Scientist: The target is a eukaryotic isochorismatase-like domain-containing protein, with this sequence: MLRSIGRLTPETTAFFVCDIQSKFAPHIHQFKNVILATNHMMNVCNELKIPIIVTEQYPKGLGHTVSELDVSKHSVFEKTKFSMFVPEVEKKLKELNTKSIVISGIESHVCVQQTSLDLLEKGYEVHLLEDAISSQFPNDRKVAIERVRQSGGFITTTSSVMLELVKDASHPNFKNVSKTLKQFQDERAQLPSSL

The starting binder is a nanobody, with this sequence: QVQLVESGGGLVQAGGSLRLSCAASERTDDIDAMGWFRQAPGKEREFVAAILFLLEKTDYADSVKGRFTISRDNNKNTISLQMNSLKPEDTAVYYCAAGGIDGKGSGRKRYNHWGQGTQVTVSS

Backbone model:
Amino acid sequence: MLRSIGRLTPETTAFFVCDIQSKFAPHIHQFKNVILATNHMMNVCNELKIPIIVTEQYPKGLGHTVSELDVSKHSVFEKTKFSMFVPEVEKKLKELNTKSIVISGIESHVCVQQTSLDLLEKGYEVHLLEDAISSQFPNDRKVAIERVRQSGGFITTTSSVMLELVKDASHPNFKNVSKTLKQFQDERAQLPSSL
Amino acid sequence: QVQLVESGGGLVQAGGSLRLSCAASERTDDIDAMGWFRQAPGKEREFVAAILFLLEKTDYADSVKGRFTISRDNNKNTISLQMNSLKPEDTAVYYCAAGGIDGKGSGRKRYNHWGQGTQVTVSS
């Protein structure tokens, strides 16, 4: 059997937004970068009709998804498990015939990492947006990225995934995706540099 | 807690302009948005416009885009809504709202602090 190279196509991709919650967030290293990249990736997903799955960790105590991310039209699942891979989410992925998962959110070394490992163990491809995940401490993020890479996850960036999903400047959605990408680049230039 | 006080409502002819203001008595750490909703008689309260504090972005209902502008003052305790090209359909009680956390369901659940409302009437 040939190993997968991890090519993304809109028809078999889902986007995970992991626990980007208001009370949780003030402690996250470069939290604005996580929100900004996630928001623009959500815009591209909406443009390409890619399903978005959102989780919230114990929202009674940690608040709800930040207002900057419009989740009103997407599946939002509340959980107490650190991994997003709860029964409701697994059912949703099967209904969508999902093969590949692009992941953003917090914390990289807890909820994001455990989600990634659960998905990989179940045979899904995992693509981490390293510019859309973070932890309270930068080293926890750094080690989490390596842990997922070692387990067969793909490490990528938001702009790379946006353009991979359209593949070609002649794509019907290219103009809107390109516009979203330009907005993302312009807005992130106003923030501290990188994660 | 947070008290929101609206001002600037009134009667105006179609095509005219009004500016609404909302002052917050104090801020809480869990407020990450302020905005405006409106309610016409016999209708449900609907979203008009908001400022989202973390990324400093504005959001508008489709029905008001290009005509209404929301802004936040320098001291960050006051928002304003400049309403231009007013139509009779804009007649409603306008409520200032603050909040930040949307769980699930309607947009109203995101806003947990409300003002008393100010009447805007647009005559034909």

Where do they meet?

Colleague: Around the target's loop from Gly63 to Glu68 and the neighboring helix bearing Lys32, Ile35 and Leu36. All three of the nanobody's binding loops, the CDRs, take part. Numbering is sequential along each chain, with no antibody scheme. Every structure and binding effect here is computed, and none is measured.

Scientist: I'm tempted to drop L54Y from the panel. Would that mean missing a better binder?

Colleague: Yes, keep it; it is predicted to bind better. Leu54 in CDR2 packs against the target's Ile35, Val66 and Glu68, with a backbone hydrogen bond to Glu68. Tyrosine retains all that, reaches the target's Pro26 and Phe31, and hydrogen-bonds to the Ser22 backbone. Its longer reach and hydroxyl plausibly explain the gain. This becomes the best design so far, and each variant builds on whichever design holds that place.

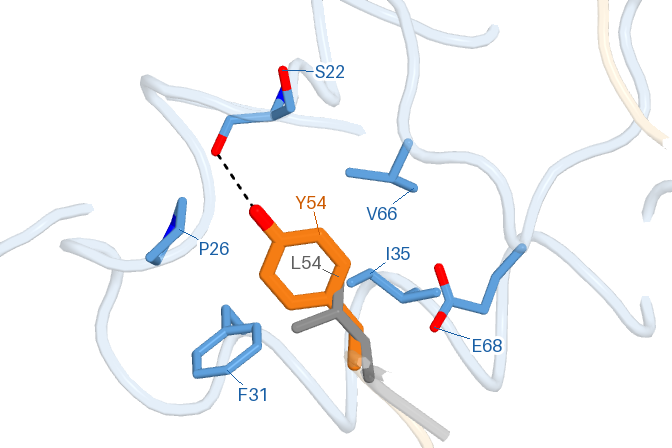
L54Y beside target Ser22, Phe31, Ile35 and Glu68, with the old side chain gray, the new one orange and target residues blue. Each close-up shows one of several predicted models, with close polar atoms joined by dashes; a bond that most other predictions lack is treated as absent in the text.

Scientist: What are D32N and R110L together likely to do to binding?

Colleague: Likely diminish it greatly, so neither is kept. Asp32 in CDR1 hydrogen-bonds to the target's Ser67, which Arg110 in CDR3 only grazes. The variant has no reliable modelled pose. Asparagine removes a charge and replaces a hydrogen-bond acceptor with a donor, which might matter, but this pair alone can't assign blame.

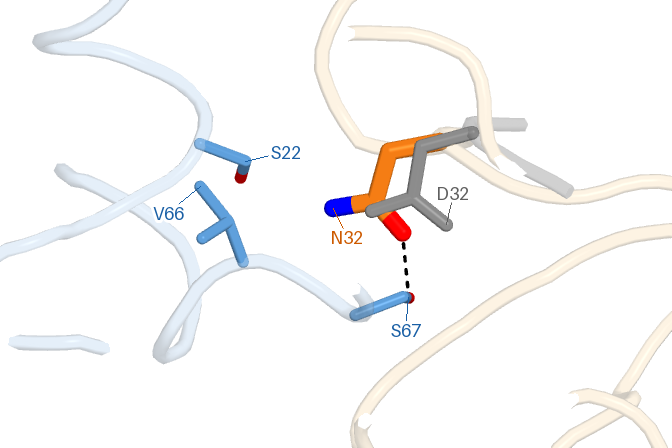
D32N with target Ser22, Val66 and Ser67.

Scientist: Do L52V and L55Y make this a weaker binder?

Colleague: Yes, much weaker in the predictions, and both are discarded. In CDR2, Leu52 rests against the target's Glu68, while Leu55 lies against Lys32, Ile35 and Leu36 and makes a backbone hydrogen bond to Glu68. No trustworthy pose emerges afterward. Valine may be too short, tyrosine too bulky, or both.

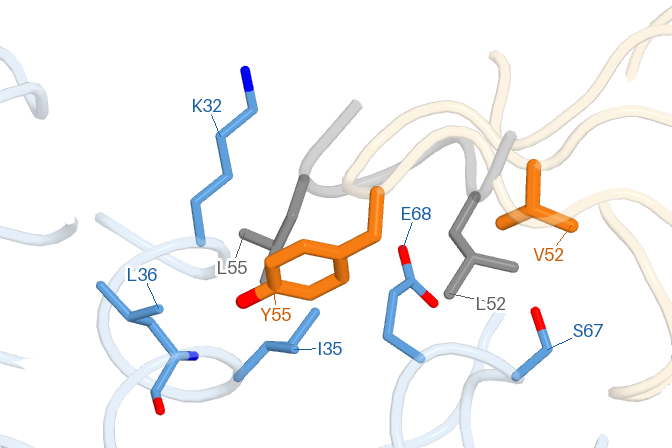
L55Y and L52V with target Lys32, Ile35, Leu36, Ser67 and Glu68.

Scientist: Is S106N with R110L likely to hurt the interaction?

Colleague: No, the predicted interaction stays about the same, and the best design so far stands. These CDR3 residues are peripheral: Ser106 skims the target's Val71 and Ser72, and Arg110 skims Ser67. Neither replacement holds a lasting contact. Since R110L is tolerated here, D32N looks the likelier cause of the earlier collapse.

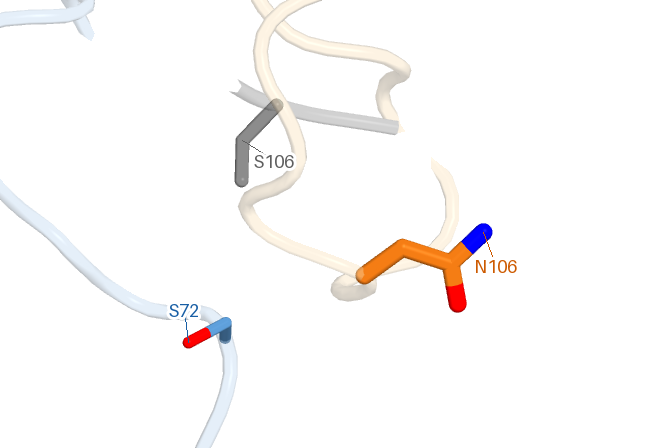
S106N near target Ser72, with the old binder laid onto the new pose.

Scientist: Should G99H with G103A be avoided?

Colleague: No, the pair boosts predicted binding and carries forward. Neither CDR3 glycine has a stable target contact. His99 now hydrogen-bonds to the target's Ser67, and Ala103 brushes His64. The pose shifts too: the binder's Asp32 gains a hydrogen bond to Ser22, its Ile101 pairs backbone to backbone with His64, and its Lys104 packs against that histidine. Replacing glycines may also stiffen the loop, but neither change can claim the credit alone.

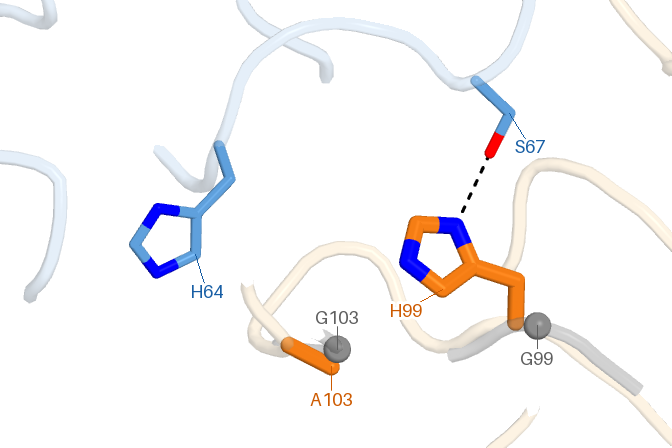
G103A and G99H with target His64 and Ser67.

Scientist: Would leaving out Y54N with D102E mean missing a better binder?

Colleague: Yes, the pair is expected to bind better, and it gives the new best design so far. Asn54 gives up tyrosine's contacts with the target's Ser22, Ala25 and Val66. It keeps the Ile35 and Glu68 packing and the backbone bond, and adds a side-chain hydrogen bond to Glu68, whose carboxylate suits an amide donor. Glu102 in CDR3 only grazes the target's His64, as aspartate does. The binder's Arg110 gains packing and a hydrogen bond at the target's Ser67, while Ile101 loses its backbone pairing. The changes aren't separated, but position 54 apparently doesn't require a ring.

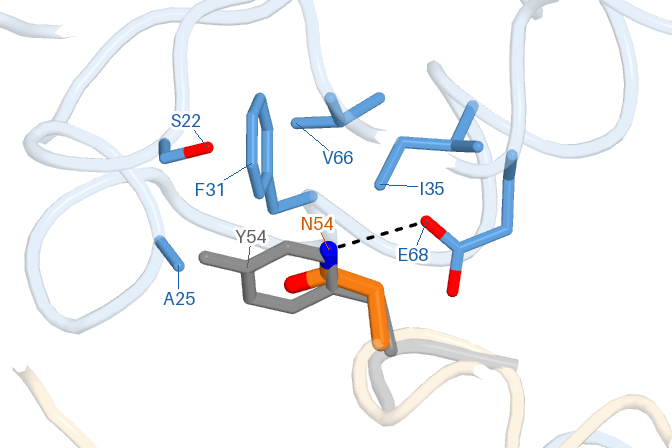
Y54N with target Ser22, Ala25, Ile35, Val66 and Glu68.

Scientist: What's the likely effect of D32P with I101V?

Colleague: A large drop in predicted binding, so both are set aside. The binder's Asp32 hydrogen-bonds to the target's Ser22 and to both the side chain and backbone of Ser67. Its Ile101 packs against Ser22 and Lys23. The variant has no dependable pose. Proline can't make aspartate's side-chain bonds and constrains the backbone, while valine shortens the packing group. Either could contribute.

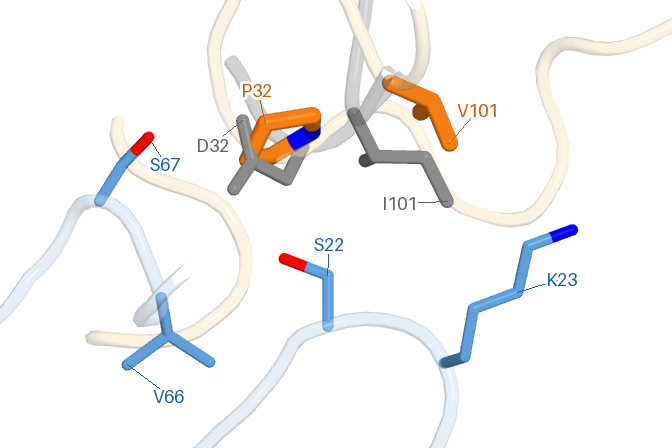
I101V and D32P with target Ser22, Lys23 and Ser67, the variant laid onto the earlier design's pose.

Scientist: Does E102Y weaken the binder?

Colleague: No, it is predicted to strengthen it, and it joins the best design so far. Where Glu102 hardly reaches the target's His64, Tyr102 lies across Lys60, Gly61 and Gly63 and makes a backbone hydrogen bond to His64. Glycines leave the target's backbone exposed, probably a good surface for a flat ring. The binder's Ile101 regains its pairing with His64, and its Arg110 moves from Ser67 to the Thr65 backbone. Its Asp32 now sits near the target's Glu68, a like charge that seems tolerated.

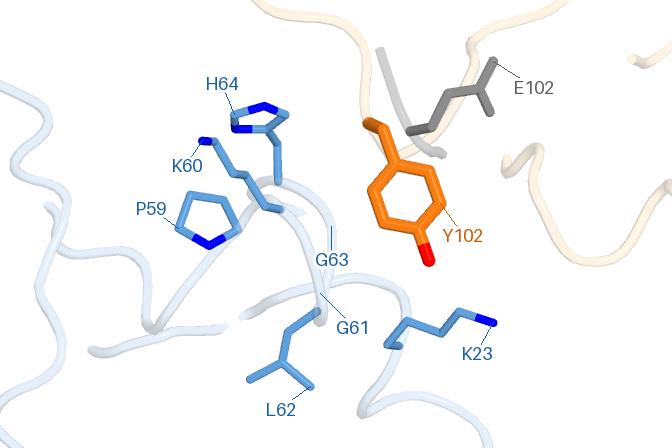
E102Y with target Lys60, Gly61, Gly63 and His64.

Scientist: Could you tell me whether L55F with Y102W is likely to hurt the interaction?

Colleague: Yes, it likely hurts badly, and neither is retained. The binder's Phe55 keeps leucine's contacts and adds the target's Leu191. Its Trp102 keeps tyrosine's and adds Lys23 and Leu62, and its Arg110 gains a hydrogen bond to Ser67. These contacts don't explain the loss; touching more residues needn't mean fitting better.

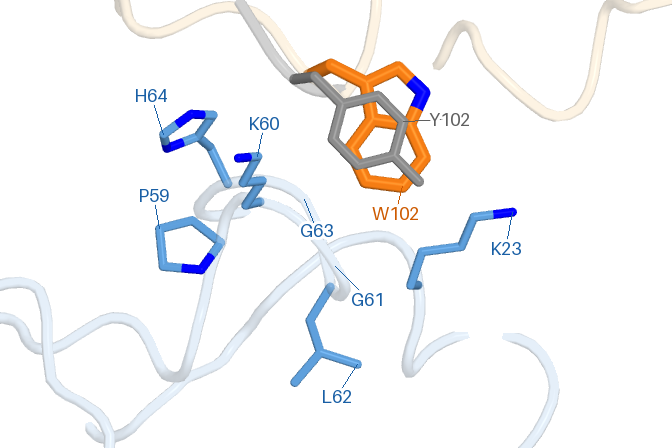
Y102W with target Lys23, Lys60, Gly61, Leu62, Gly63 and His64.

Scientist: Should D32Y be avoided?

Colleague: Yes, predicted binding drops sharply, so aspartate stays. The binder's Asp32 bridges the target's Ser22 and Ser67, and with tyrosine there is no convincing pose. Removing the charge near the target's Glu68 might seem attractive, but a large ring probably can't reproduce the carboxylate's close hydrogen bonds.

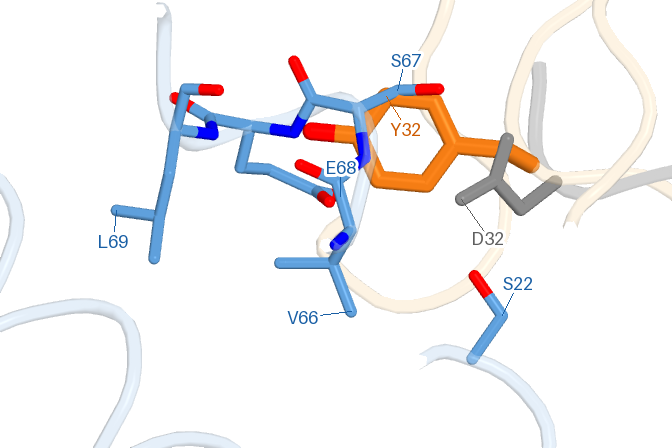
D32Y with target Ser22, Ser67 and Glu68, the variant laid onto the earlier design's pose.

Scientist: I'm tempted to drop L52M. Would I miss a better binder?

Colleague: No, it is predicted to bind about the same, so leucine remains. Both side chains pack against the target's Ser67 and Glu68, and flexible methionine seems to fill a similar space. Nearby, the binder's Asp32 trades a side-chain hydrogen bond to Ser67 for a backbone one, His99 goes from bonding with Ser67 to packing against it, and Lys57 settles against Glu68.

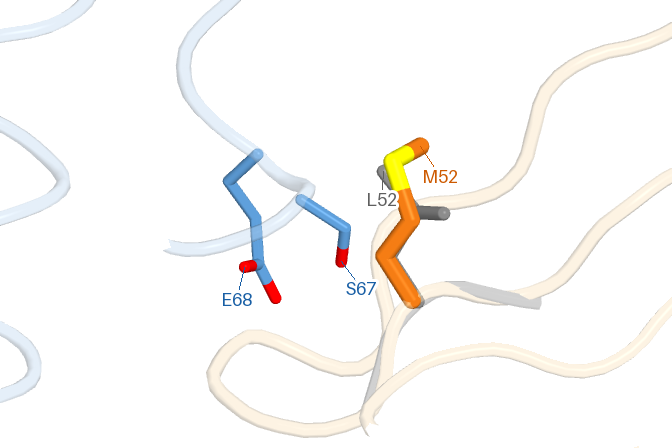
L52M with target Ser67 and Glu68.

Scientist: What's D32W likely to do to binding?

Colleague: Likely diminish it severely, and it isn't adopted. The binder again lacks a credible pose once Asp32's bonds to the target's Ser22 and Ser67 are unavailable. Tryptophan is bulkier still than tyrosine and has no side-chain oxygen to accept a hydrogen bond. Size may not be the whole story, since the variant with the small Asn32 also fares poorly.

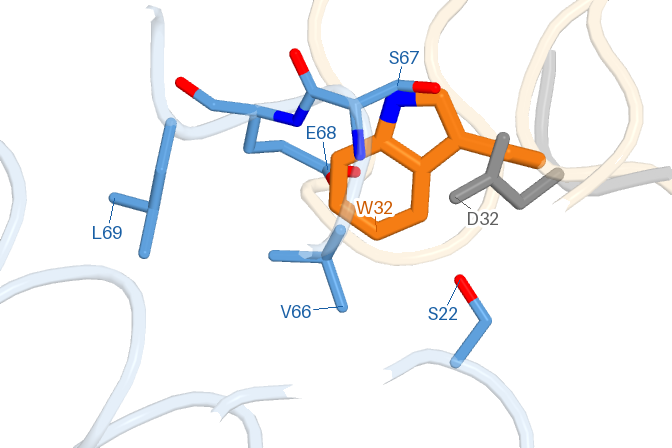
D32W with target Ser22, Ser67 and Glu68, the variant laid onto the earlier design's pose.

Scientist: Do D32Y and N54Y together make it a weaker binder?

Colleague: Yes, far weaker by prediction, so the best design so far is unchanged. The pair removes the binder's Asp32 side-chain bonds to the target's serines and its Asn54 side-chain bond to Glu68, and no reliable pose remains. D32Y alone does similar damage, and tyrosine at 54, helpful earlier, doesn't rescue it.

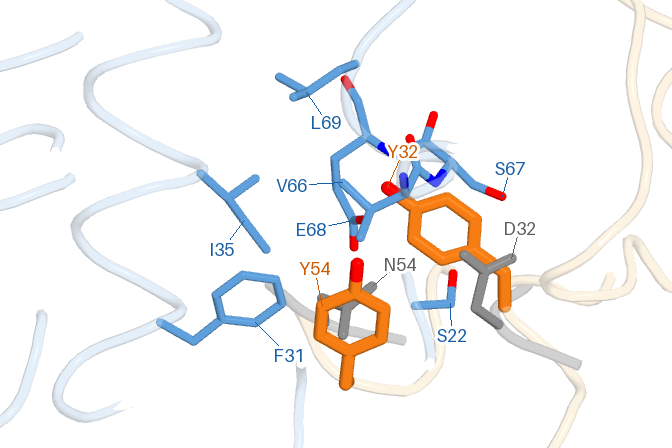
N54Y and D32Y with target Ser22, Ile35, Ser67 and Glu68, the variant laid onto the earlier design's pose.

Scientist: Is D30N likely to hurt the interaction?

Colleague: No, the modelled interaction stays much the same, and the change isn't taken up. Asp30 in CDR1 forms a salt bridge with the target's Lys23, and asparagine makes a hydrogen bond instead, so a neutral partner appears sufficient. The binder's Arg110 also leaves the target's Thr65 backbone to rest against Ser67.

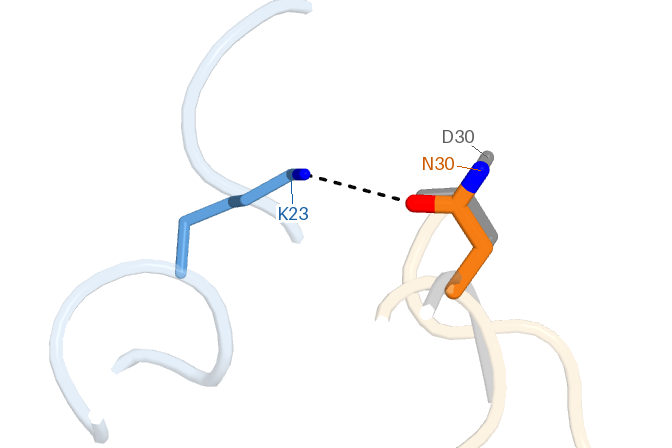
D30N with target Lys23.

Scientist: Should L55V with R110S be avoided?

Colleague: Yes, predicted binding drops, though less drastically than with the Asp32 replacements, and both are left out. The binder's shorter Val55 keeps the target's Lys32, Ile35 and Glu68 but no longer reaches Leu36. Its Ser110 loses arginine's bond to the Thr65 backbone. Gains elsewhere, including a salt bridge from the binder's Glu56 to the target's Lys32, don't compensate. The earlier tolerance at 110 points toward valine, though it isn't isolated.

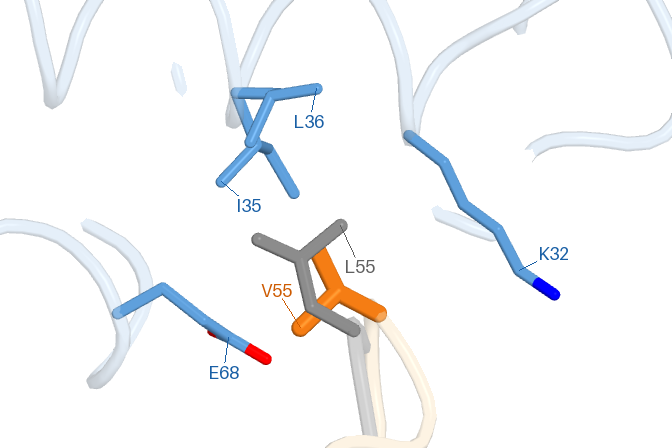
L55V with target Lys32, Ile35, Leu36 and Glu68.

Scientist: If I drop L55F on its own, do I miss a better binder?

Colleague: No, drop it; predicted binding declines steeply. The binder's Phe55 still touches the target's Lys32 and Ile35 and reaches Leu191, but it loses Leu36 and both the packing and backbone bond at Glu68. The binder's Arg110 switches from Thr65 to Ser67. The rigid ring probably fits this helix poorly, although it keeps leucine's contacts when paired with Y102W. L55F could account for that pair's loss, leaving tryptophan's own effect unknown.

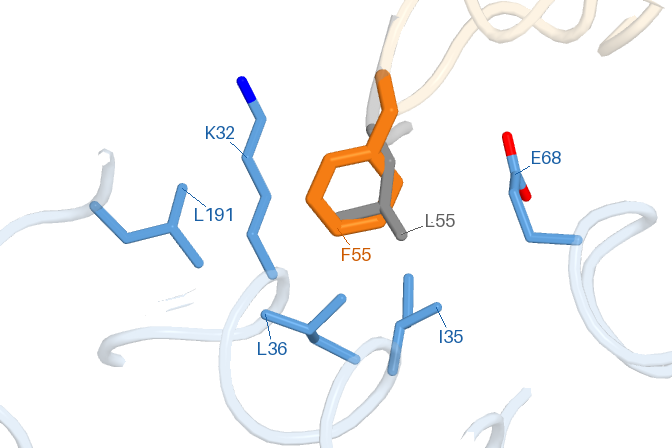
L55F with target Lys32, Ile35, Leu36, Glu68 and Leu191.

Scientist: Which design is best overall?

Colleague: The one carrying L54N, G99H, D102Y and G103A relative to the start. It is predicted to bind far better than the starting nanobody, with a confidently modelled interface. Its sequence is: QVQLVESGGGLVQAGGSLRLSCAASERTDDIDAMGWFRQAPGKEREFVAAILFNLEKTDYADSVKGRFTISRDNNKNTISLQMNSLKPEDTAVYYCAAHGIYAKGSGRKRYNHWGQGTQVTVSS

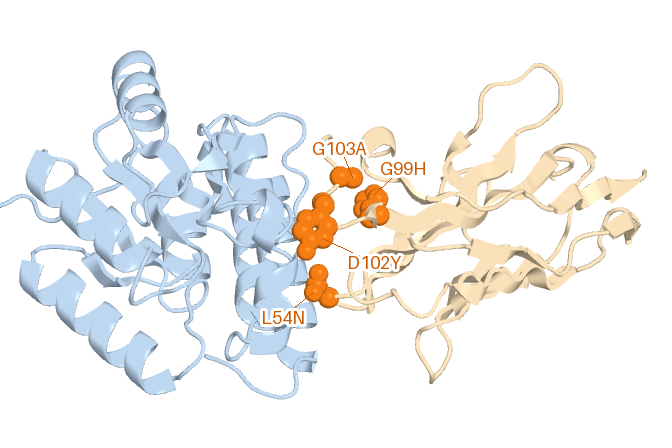
The final complex, with the target pale blue, the binder pale orange and side chains that differ from the start as orange spheres.

Scientist: So what does this target want from a binder?

Colleague: The predictions favor a close fit along its His64 to Glu68 loop and the adjacent helix. On the binder, that means aspartate at 32 between the target's Ser22 and Ser67, and leucine at 55 against Lys32, Ile35 and Leu36. Tyrosine at 102 covers the target's glycine-rich stretch, with Ile101 pairing along the His64 backbone. Asn54, bonding to the target's Glu68, and His99, bonding to Ser67, are favored too, though each arrives with a companion change.

There is more latitude at the binder's position 52, which takes leucine or methionine, at 30, which takes aspartate or asparagine, and apparently at 106 and 110. The predictions argue against replacing Asp32, especially with a large ring, and against an aromatic, or probably a shorter side chain, at 55.